# Varying a minibinder against a bacterial glutaredoxin domain

The target is a glutaredoxin domain-containing protein from bacteria.

Target sequence: MNANHELALYYRPTCPFCIKVLDFIDRKSVTIPLIDISLDRDAAATLIEVGGKQQVPCLFIDGKPLYESSDIISWIDEHLCR

Starting binder sequence: SLKLLELMREQARIFRKMRKFYGHYYQMITIIQAMEKGEAEKDLRAVLKVAGMWLEALEEEAKSGSPAAEEAVENLKRLRDVAKALQ

The predicted pose of the binder on its target:
């Protein structure tokens, strides 16, 4: 839990890159609010509208999208695991 | 309510044993997070809605002799019955 940032990880359960991020935060015992776009149509629409593309995984950090699983993992490792 | 969350956590633990069902594990974690935030009734319907799809896939897996899949089917049926009783 990081009180300094508003976080949400948008994902799809069938996406290998999403599983990579999810597995990383699970291993590090990091808790981030999860949003499954395969089950939440409003969330999928938000991802397109605010994130600019229908791509997952996407970590929203204070309303700003961060794409690419490796960049997301690096951000989480630097800001939530140190 | 307490019983339902307990069954949901148990279901997640069982899904985690099966690499084929890691996505289902994270879906369950997502629903548990929402219920812990006080969105229980909305997410109870979500559990019931996906339970049929999950059960179908797990029953197919159990036919091949997977003990974890058999355990998952049994627990998911209990979970579904409790969720129906709470609706």
């Amino acid at each position: 839990m990081n009180a300094n940032h508003e976080l949400a990880l948008y994902y799809r359960p069938t996406c290998p890159f999403c599983i990579k991020v999810l597995d990383f935060i699970d291993r590090k015992s990091v808790t981030i609010p999860l949003i499954d776009i395969s089950l939440d149509r409003d969330a999928a629409a938000t991802l397109i509208e605010v994130g600019g593309k229908q791509q997952v995984p996407c970590l929203f950090i204070d309303g700003k999208p961060l794409y690419e699983s490796s960049d997301i993992i690096s951000w989480i490792d630097e800001h939530l695991c140190r | 309510s307490l019983k339902l969350l307990e069954l949901m956590r148990e279901q997640a633990r069982i899904f985690r044993k099966m690499r084929k069902f890691y996505g289902h594990y994270y879906q369950m974690i997502t629903i548990i997070q929402a219920m812990e935030k006080g969105e229980a009734e909305k997410d109870l319907r979500a559990v019931l809605k996906v339970a049929g799809m999950w059960l179908e896939a797990l029953e197919e897996e159990a036919k091949s002799g997977s003990p974890a899949a058999e355990e998952a089917v049994e627990n998911l049926k209990r979970l579904r019955d409790v969720a129906k009783a709470l609706q």

All structures and binding effects described here come from computation rather than measurement.

## Trial 1: R16P, Y26H, Q27M

If the starting binder carried R16P, Y26H and Q27M, would it bind more strongly? No, binding is predicted to weaken greatly, so the start remains the template, the best design so far.

In the template, Arg16 forms salt bridges with target Asp23 and Asp26. Binder Tyr26 rests against target Tyr11, Ile19 and Leu22, while binder Gln27 meets target Pro13 and hydrogen-bonds to Asp36. The variant has no reliable placement on the target. A lost charge, a smaller ring or a missing amide could each contribute.

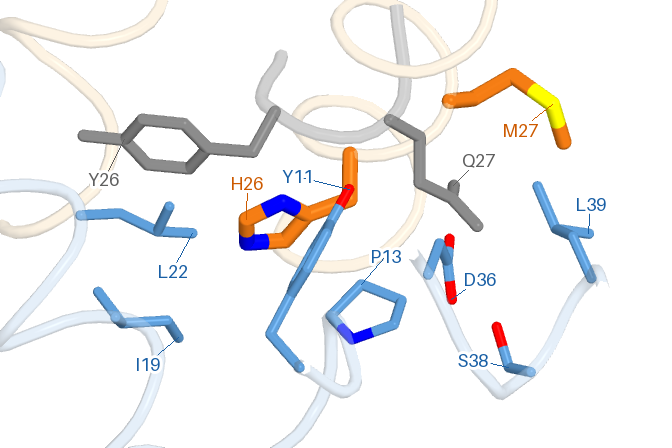
Y26H and Q27M near target Tyr11, Pro13, Leu22 and Asp36, with old side chains gray, new ones orange and target residues blue. Throughout, dashed lines are the polar contacts of just the one model drawn; only those that persist from model to model count as bonds in the text.

## Trial 2: M18L, G23A, Q27R

Do M18L, G23A and Q27R make the association less stable? Yes, the predicted association is far less stable, and the template stays.

Binder Met18 has no lasting target contact, and Gly23 only grazes target Pro13 and Ile19. The variant's binding mode is uncertain. Alanine may crowd a spot where the binder's second helix runs close to the target, and arginine may be too long to reproduce binder Gln27's hydrogen bond to target Asp36, despite its complementary charge.

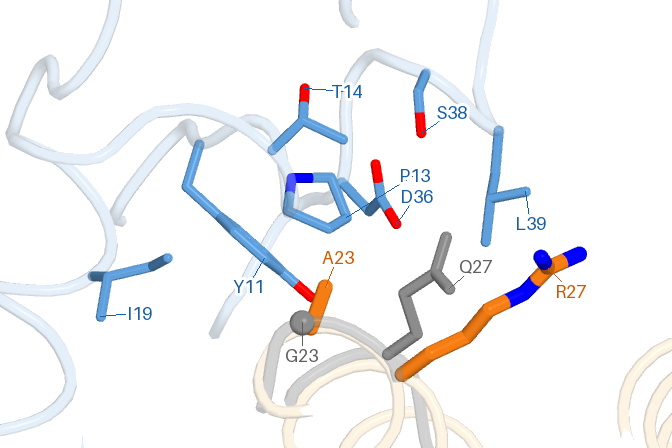
Q27R and G23A beside target Tyr11, Pro13, Ile19 and Asp36.

## Trial 3: Y25V

Does Y25V represent an improvement in binding? No, it is a large predicted regression and is dropped.

Binder Tyr25 only brushes target Asp26, yet the valine variant finds no dependable bound position. So faint a contact does not explain the loss. Valine branches close to the backbone and is a poor helix former, so it might unsettle the second helix.

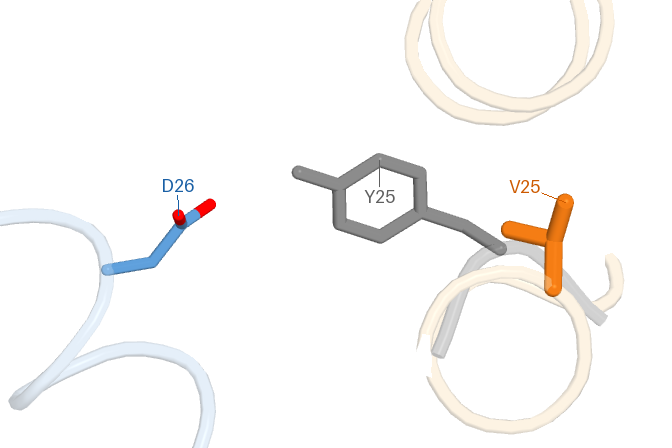
Y25V near target Asp26, with the variant overlaid on the earlier design's pose.

## Trial 4: Y22R

Relative to the template, is Y22R a tighter or a looser binder? It is predicted to be much tighter, and becomes the new template.

Binder Tyr22 has no regular partner on the target, whereas Arg22 forms salt bridges with target Asp23 and Asp26. These acids sit about a helical turn apart, so a long, positive side chain can span them. Binder Tyr25 also gains a hydrogen bond to target Asp26, and binder Tyr26 settles against the same acids. The benefit probably reflects this broader engagement of the target helix as well as the charge.

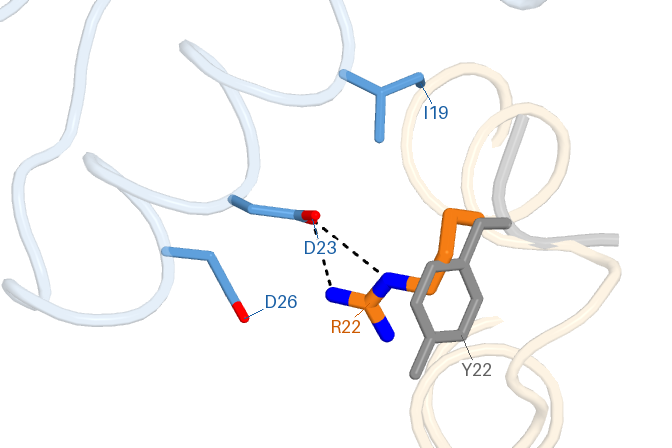
Y22R with target Ile19, Asp23 and Asp26.

## Trial 5: R22W, Q27A, Q33M

With R22W, Q27A and Q33M, would binding get stronger? No, it is expected to weaken sharply, and none is kept.

Tryptophan cannot supply the salt bridges of binder Arg22, nor alanine the hydrogen bond from binder Gln27 to target Asp36. Methionine lacks the amide through which binder Gln33 bonds to the backbone of target Ile32 and Leu34. With polar groups removed all along the helix and no trustworthy complex to inspect, the loss cannot be assigned to one substitution.

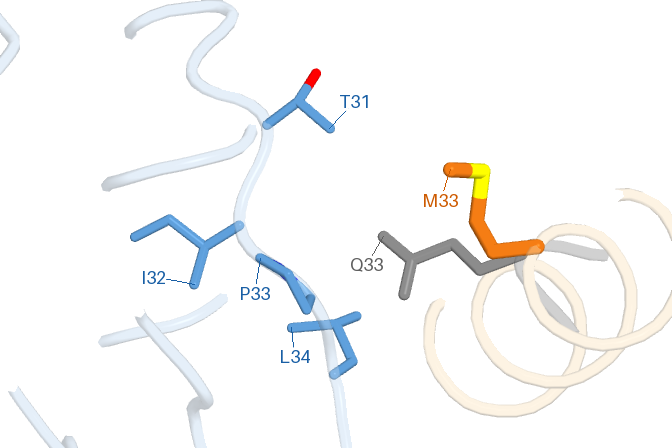
Q33M overlaid on the earlier design's pose, near target Thr31, Ile32, Pro33 and Leu34.

## Trial 6: K3S, F15L, A34Y

Do K3S, F15L and A34Y destabilize the association? No, the modelled association becomes more stable, and all three enter the template.

Binder positions 3 and 15 make no persistent target contact before or after. Tyr34, unlike the alanine it replaces, skims target Leu34, Ile35 and Asp36. Elsewhere, binder Arg22 gains contact with target Ile19, binder Ile31 meets target Leu39, and binder Lys49 hydrogen-bonds to the backbone of target Ser38, although binder Ile29 leaves target Leu34. The gain may come from these scattered adjustments, with no single substitution isolated.

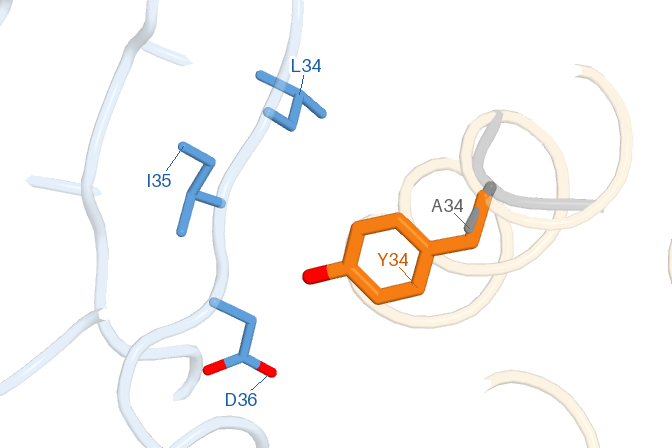
A34Y alongside target Leu34, Ile35 and Asp36.

## Trial 7: R16G, I31Y, K49Q

Are R16G, I31Y and K49Q together an improvement? No, predicted binding is neither better nor worse, so the template stands.

Glycine gives up binder Arg16's salt bridge to target Asp26. Binder Gln49 stays against target Leu39 but loses the bond to Ser38. In return, binder Tyr31 keeps contact with target Leu39 and adds a hydrogen bond to Asp36, and binder Tyr34 bonds to the backbone of target Leu34. Gains and losses may cancel, or these contacts may matter little.

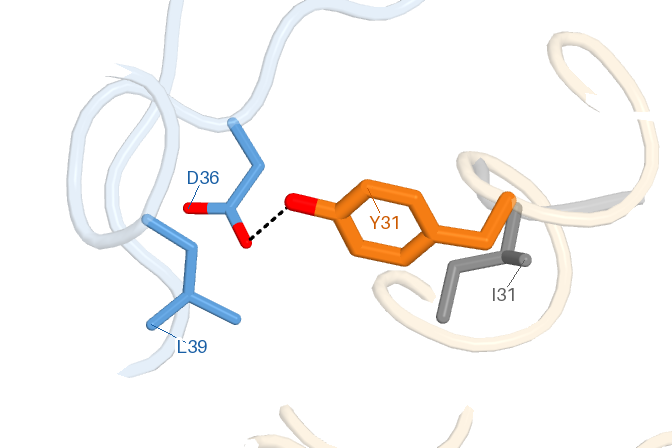
I31Y next to target Asp36 and Leu39.

## Trial 8: P67K

Is the P67K variant tighter or looser than the template? Neither: computed affinity is about the same, and the substitution is not retained.

Position 67 lies in the binder's fourth helix, where neither proline nor lysine engages the target. A hydrogen bond appears between binder Tyr34 and the backbone of target Asp36, without evident benefit.

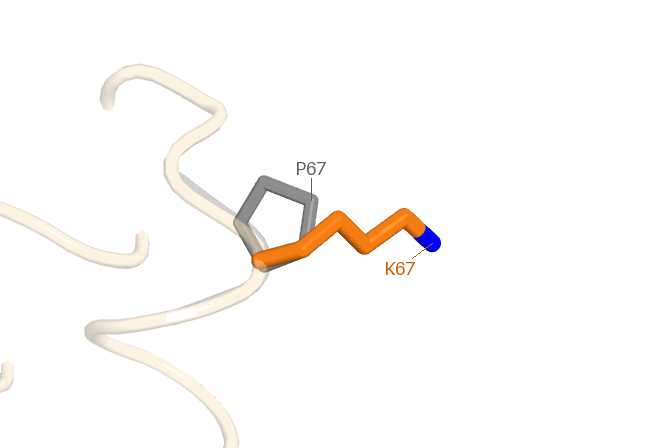
P67K, with no target residue close enough to be drawn.

## Trial 9: R16K, R22P, D43A

If the binder carried R16K, R22P and D43A, would binding strengthen? Yes, it is predicted to strengthen, and this variant becomes the template.

Binder Lys16 preserves the salt bridge to target Asp26. Binder Pro22 gives up arginine's salt bridges but still lies against target Ile19, a suitable partner for its nonpolar ring. Binder position 43 has no stable target contact either way. Binder Ile29 regains target Leu34, while binder Ile31 loses target Leu39.

These contacts do not readily explain the gain, and no substitution can take sole credit. They do suggest that charge at position 22 is dispensable in this combination.

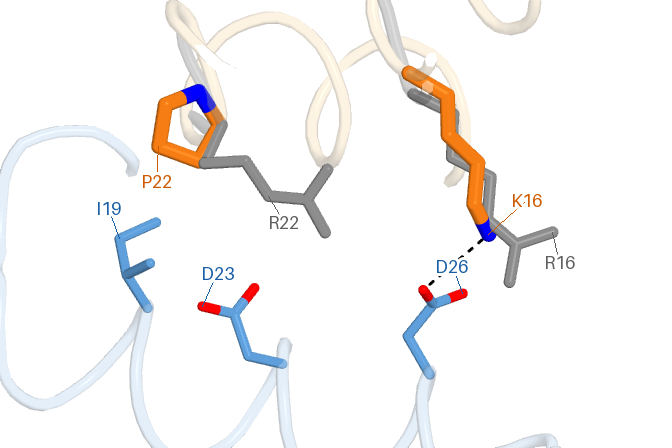
R22P and R16K with target Ile19, Asp23 and Asp26.

## Trial 10: K16R, Q33I, A46K

Do K16R, Q33I and A46K make the complex less stable? Yes, its predicted stability falls steeply, and the set is discarded.

No convincing bound arrangement emerges. Arginine at binder position 16 works in earlier templates, making it an unlikely cause. Isoleucine, however, cannot reproduce binder Gln33's hydrogen bonds to the target backbone, and A46K puts a long, charged side chain where alanine lightly meets the nonpolar target Leu39. Either could be responsible.

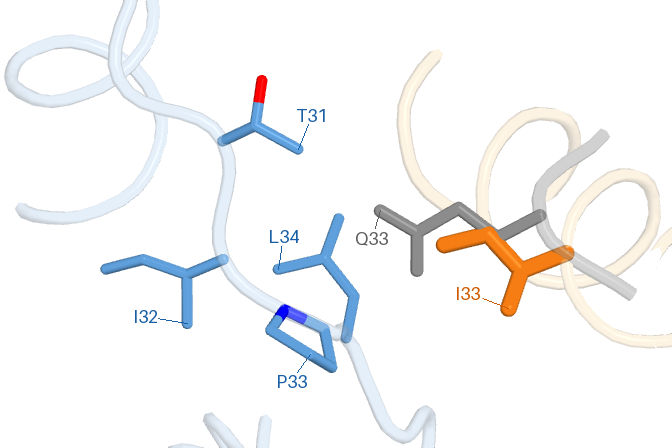
Q33I beside target Thr31, Ile32, Pro33 and Leu34.

## Trial 11: G23M, T30L, M53N

Does combining G23M, T30L and M53N improve binding? No, the prediction is a severe regression, leaving the template unchanged.

Binder Thr30 hydrogen-bonds to target Tyr11 and sits against Leu34, and leucine has no hydroxyl for that bond. Methionine adds bulk where binder Gly23 approaches target Pro13 and Ile19. Binder Met53 has only glancing contact with target Pro13 and Ser38. Crowding and a lost hydrogen bond are plausible causes, though the variant cannot be placed reliably.

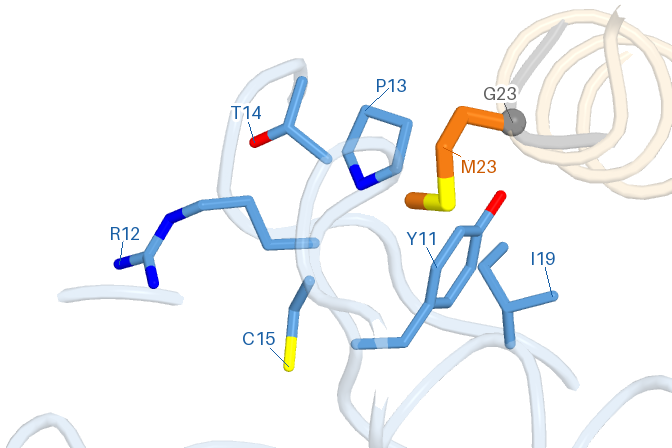
G23M overlaid on the earlier design's pose, near target Tyr11, Pro13, Cys15 and Ile19.

## Trial 12: P22V

Compared with the template, does P22V bind more tightly or more loosely? More loosely, according to the prediction, so proline stays.

Binder Pro22 contacts target Ile19, whereas valine contacts target Leu22. Binder Tyr26 gains target Ile25 but loses its packing against Tyr11 and its hydrogen bonds to Asp23 and the Leu22 backbone. Binder Arg19 pairs with target Asp23, yet also nears the like charge of target Arg27. Position 22 may matter partly through how it seats binder Tyr26, which would also fit Y22R.

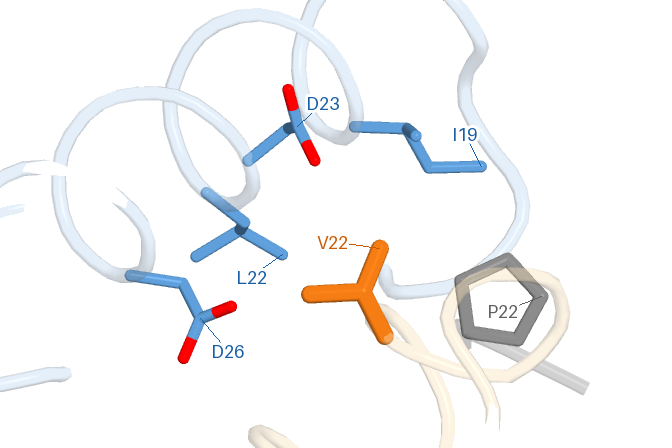
P22V among target Ile19, Leu22, Asp23 and Asp26.

## Trial 13: G23V, Y34N, K49Y

Would G23V, Y34N and K49Y make binding stronger? No, modelled binding becomes far weaker, and the template holds.

Binder Tyr49 contacts target Leu39 as lysine does, and Y34N loses only a faint touch on target Asp40. Binder Val23 presses against target Pro13, which glycine merely grazes. Meanwhile binder Pro22 leaves target Ile19, and target Tyr11 loses its packing with binder Tyr26 and its bond to the backbone of binder Gln27. Valine may wedge the surfaces apart, although it is not tested alone.

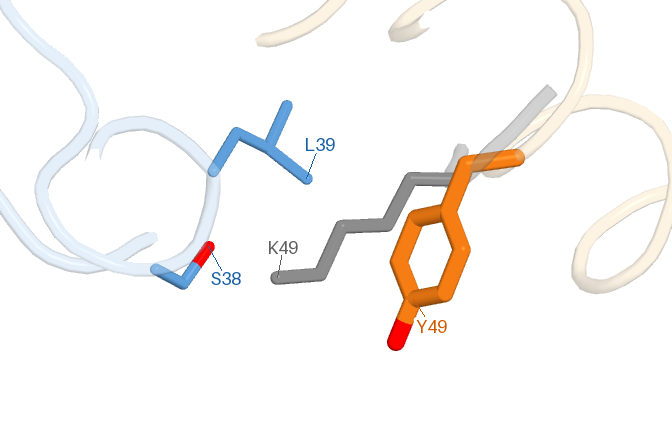
K49Y beside target Ser38 and Leu39.

## Trial 14: Y26F

Does Y26F make the association less stable? No, computed stability is about the same, and the template keeps tyrosine.

Removing the hydroxyl costs the hydrogen bonds to target Asp23 and the Leu22 backbone, and contact with target Ile19 also goes. Binder Phe26 still nestles against target Tyr11, Leu22, Asp23 and Asp26, its backbone still bonding to Tyr11. The ring seems more important than the hydroxyl, though a new hydrogen bond from binder Tyr25 to target Asp26 may compensate.

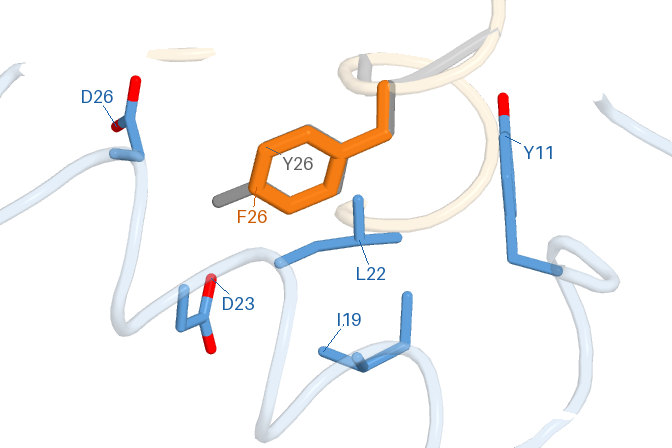
Y26F with target Tyr11, Ile19, Leu22, Asp23 and Asp26.

## Trial 15: Q33F

Is Q33F an improvement in binding? No, it is a major predicted setback, and glutamine remains.

Binder Gln33 hydrogen-bonds to the backbone of target Ile32 and Leu34 and lies against Pro33 and Leu34. Phenylalanine only skims this stretch, where a loop enters a strand. Binder Thr30 also loses target Leu34, and binder Tyr26 loses target Asp26. The exposed backbone apparently needs a polar partner, consistent with the sets containing Q33M and Q33I.

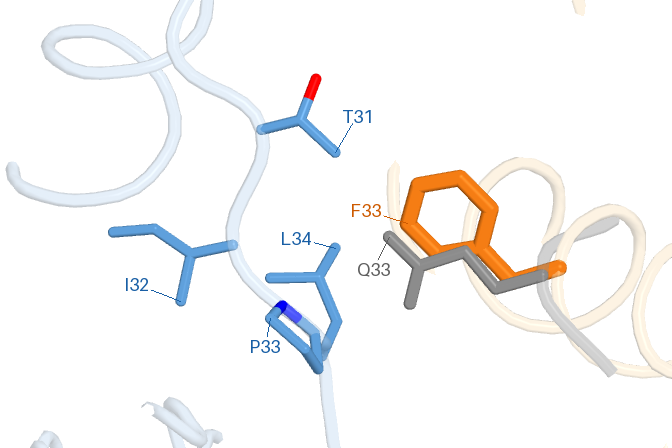
Q33F near target Thr31, Ile32, Pro33 and Leu34.

## Trial 16: G65N

Is G65N a tighter or a looser binder than the template? Neither: its expected affinity roughly matches, so glycine stays.

Position 65 sits in a binder loop, and neither residue makes sustained contact with the target. As with P67K, the interface seems indifferent to this change.

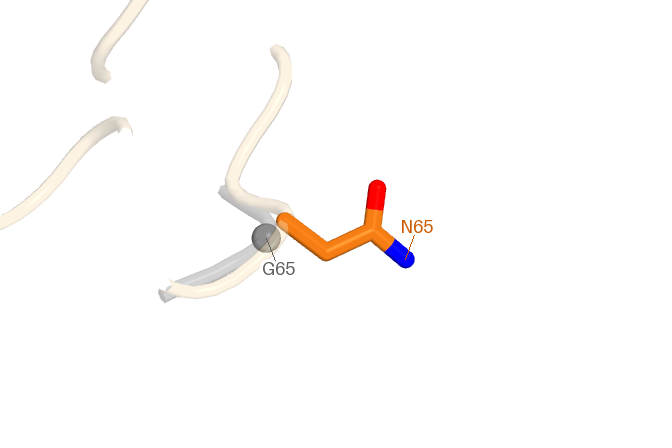
G65N, with no target residue near enough to show.

## Trial 17: Q27I

If the binder carried Q27I, would binding get stronger? No, it is predicted to weaken instead, and the template is retained.

Isoleucine keeps the contact with target Pro13, but loses the side-chain hydrogen bond to target Asp36 and the bond from its own backbone to target Tyr11. Binder Pro22 also slips off target Ile19. Binder Tyr34 and Ala46 reach target Leu39 as binder Val50 leaves it. Rearranged packing apparently cannot replace glutamine's polar contacts.

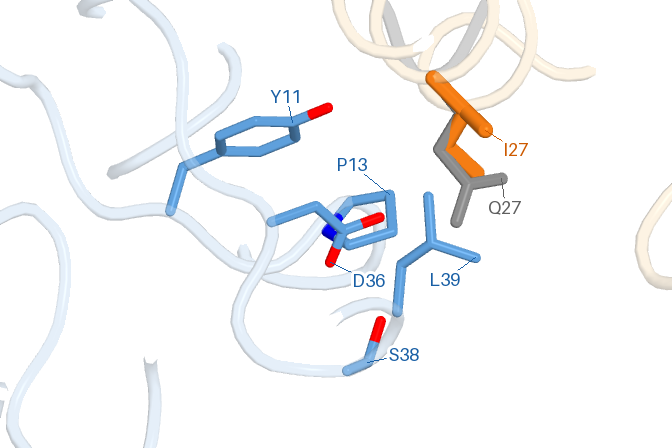
Q27I with target Tyr11, Pro13, Asp36 and Leu39.

## The best design and what the target wants

The best design in the series is the trial 9 variant, predicted to bind far better than the start. It carries K3S, F15L, R16K, Y22P, A34Y and D43A.

Final binder sequence: SLSLLELMREQARILKKMRKFPGHYYQMITIIQYMEKGEAEKALRAVLKVAGMWLEALEEEAKSGSPAAEEAVENLKRLRDVAKALQ

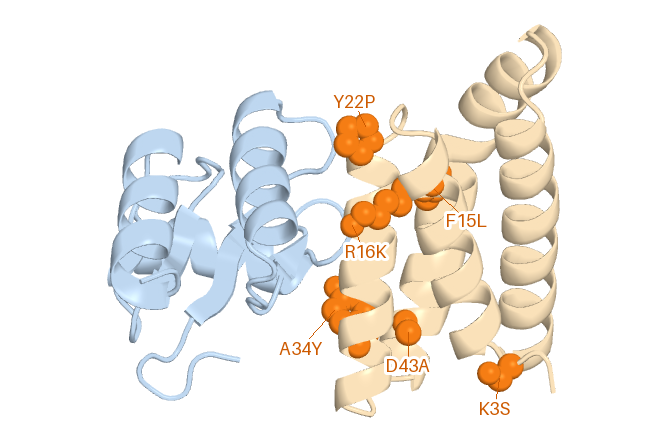
The whole final complex, with the target pale blue, the binder pale orange and side chains that differ from the start as orange spheres.

The predictions favor an interface carried by the binder's second helix. At position 26 they favor an aromatic ring, tyrosine or phenylalanine, against target Tyr11 and Leu22. They favor glutamine at 27 for target Asp36, and especially at 33 for the backbone of target Ile32 and Leu34. Binder Ile29 and Thr30 cover target Leu34, with the threonine also bonding to target Tyr11, though neither is varied alone. At binder position 22, arginine outranks tyrosine and, in a later template, proline outranks valine.

Around this core, binder Lys16 and Lys42 pair with target Asp26 and Asp40 respectively, and binder Lys49 and Val50 rest on target Leu39. Positions 16 and 49 appear to allow some variation.

The predictions disfavor nonpolar replacements for binder Gln27 and Gln33, and valine at 22 or 25. They also lean toward keeping binder Gly23, since every larger residue there accompanies a steep loss, though always alongside other substitutions.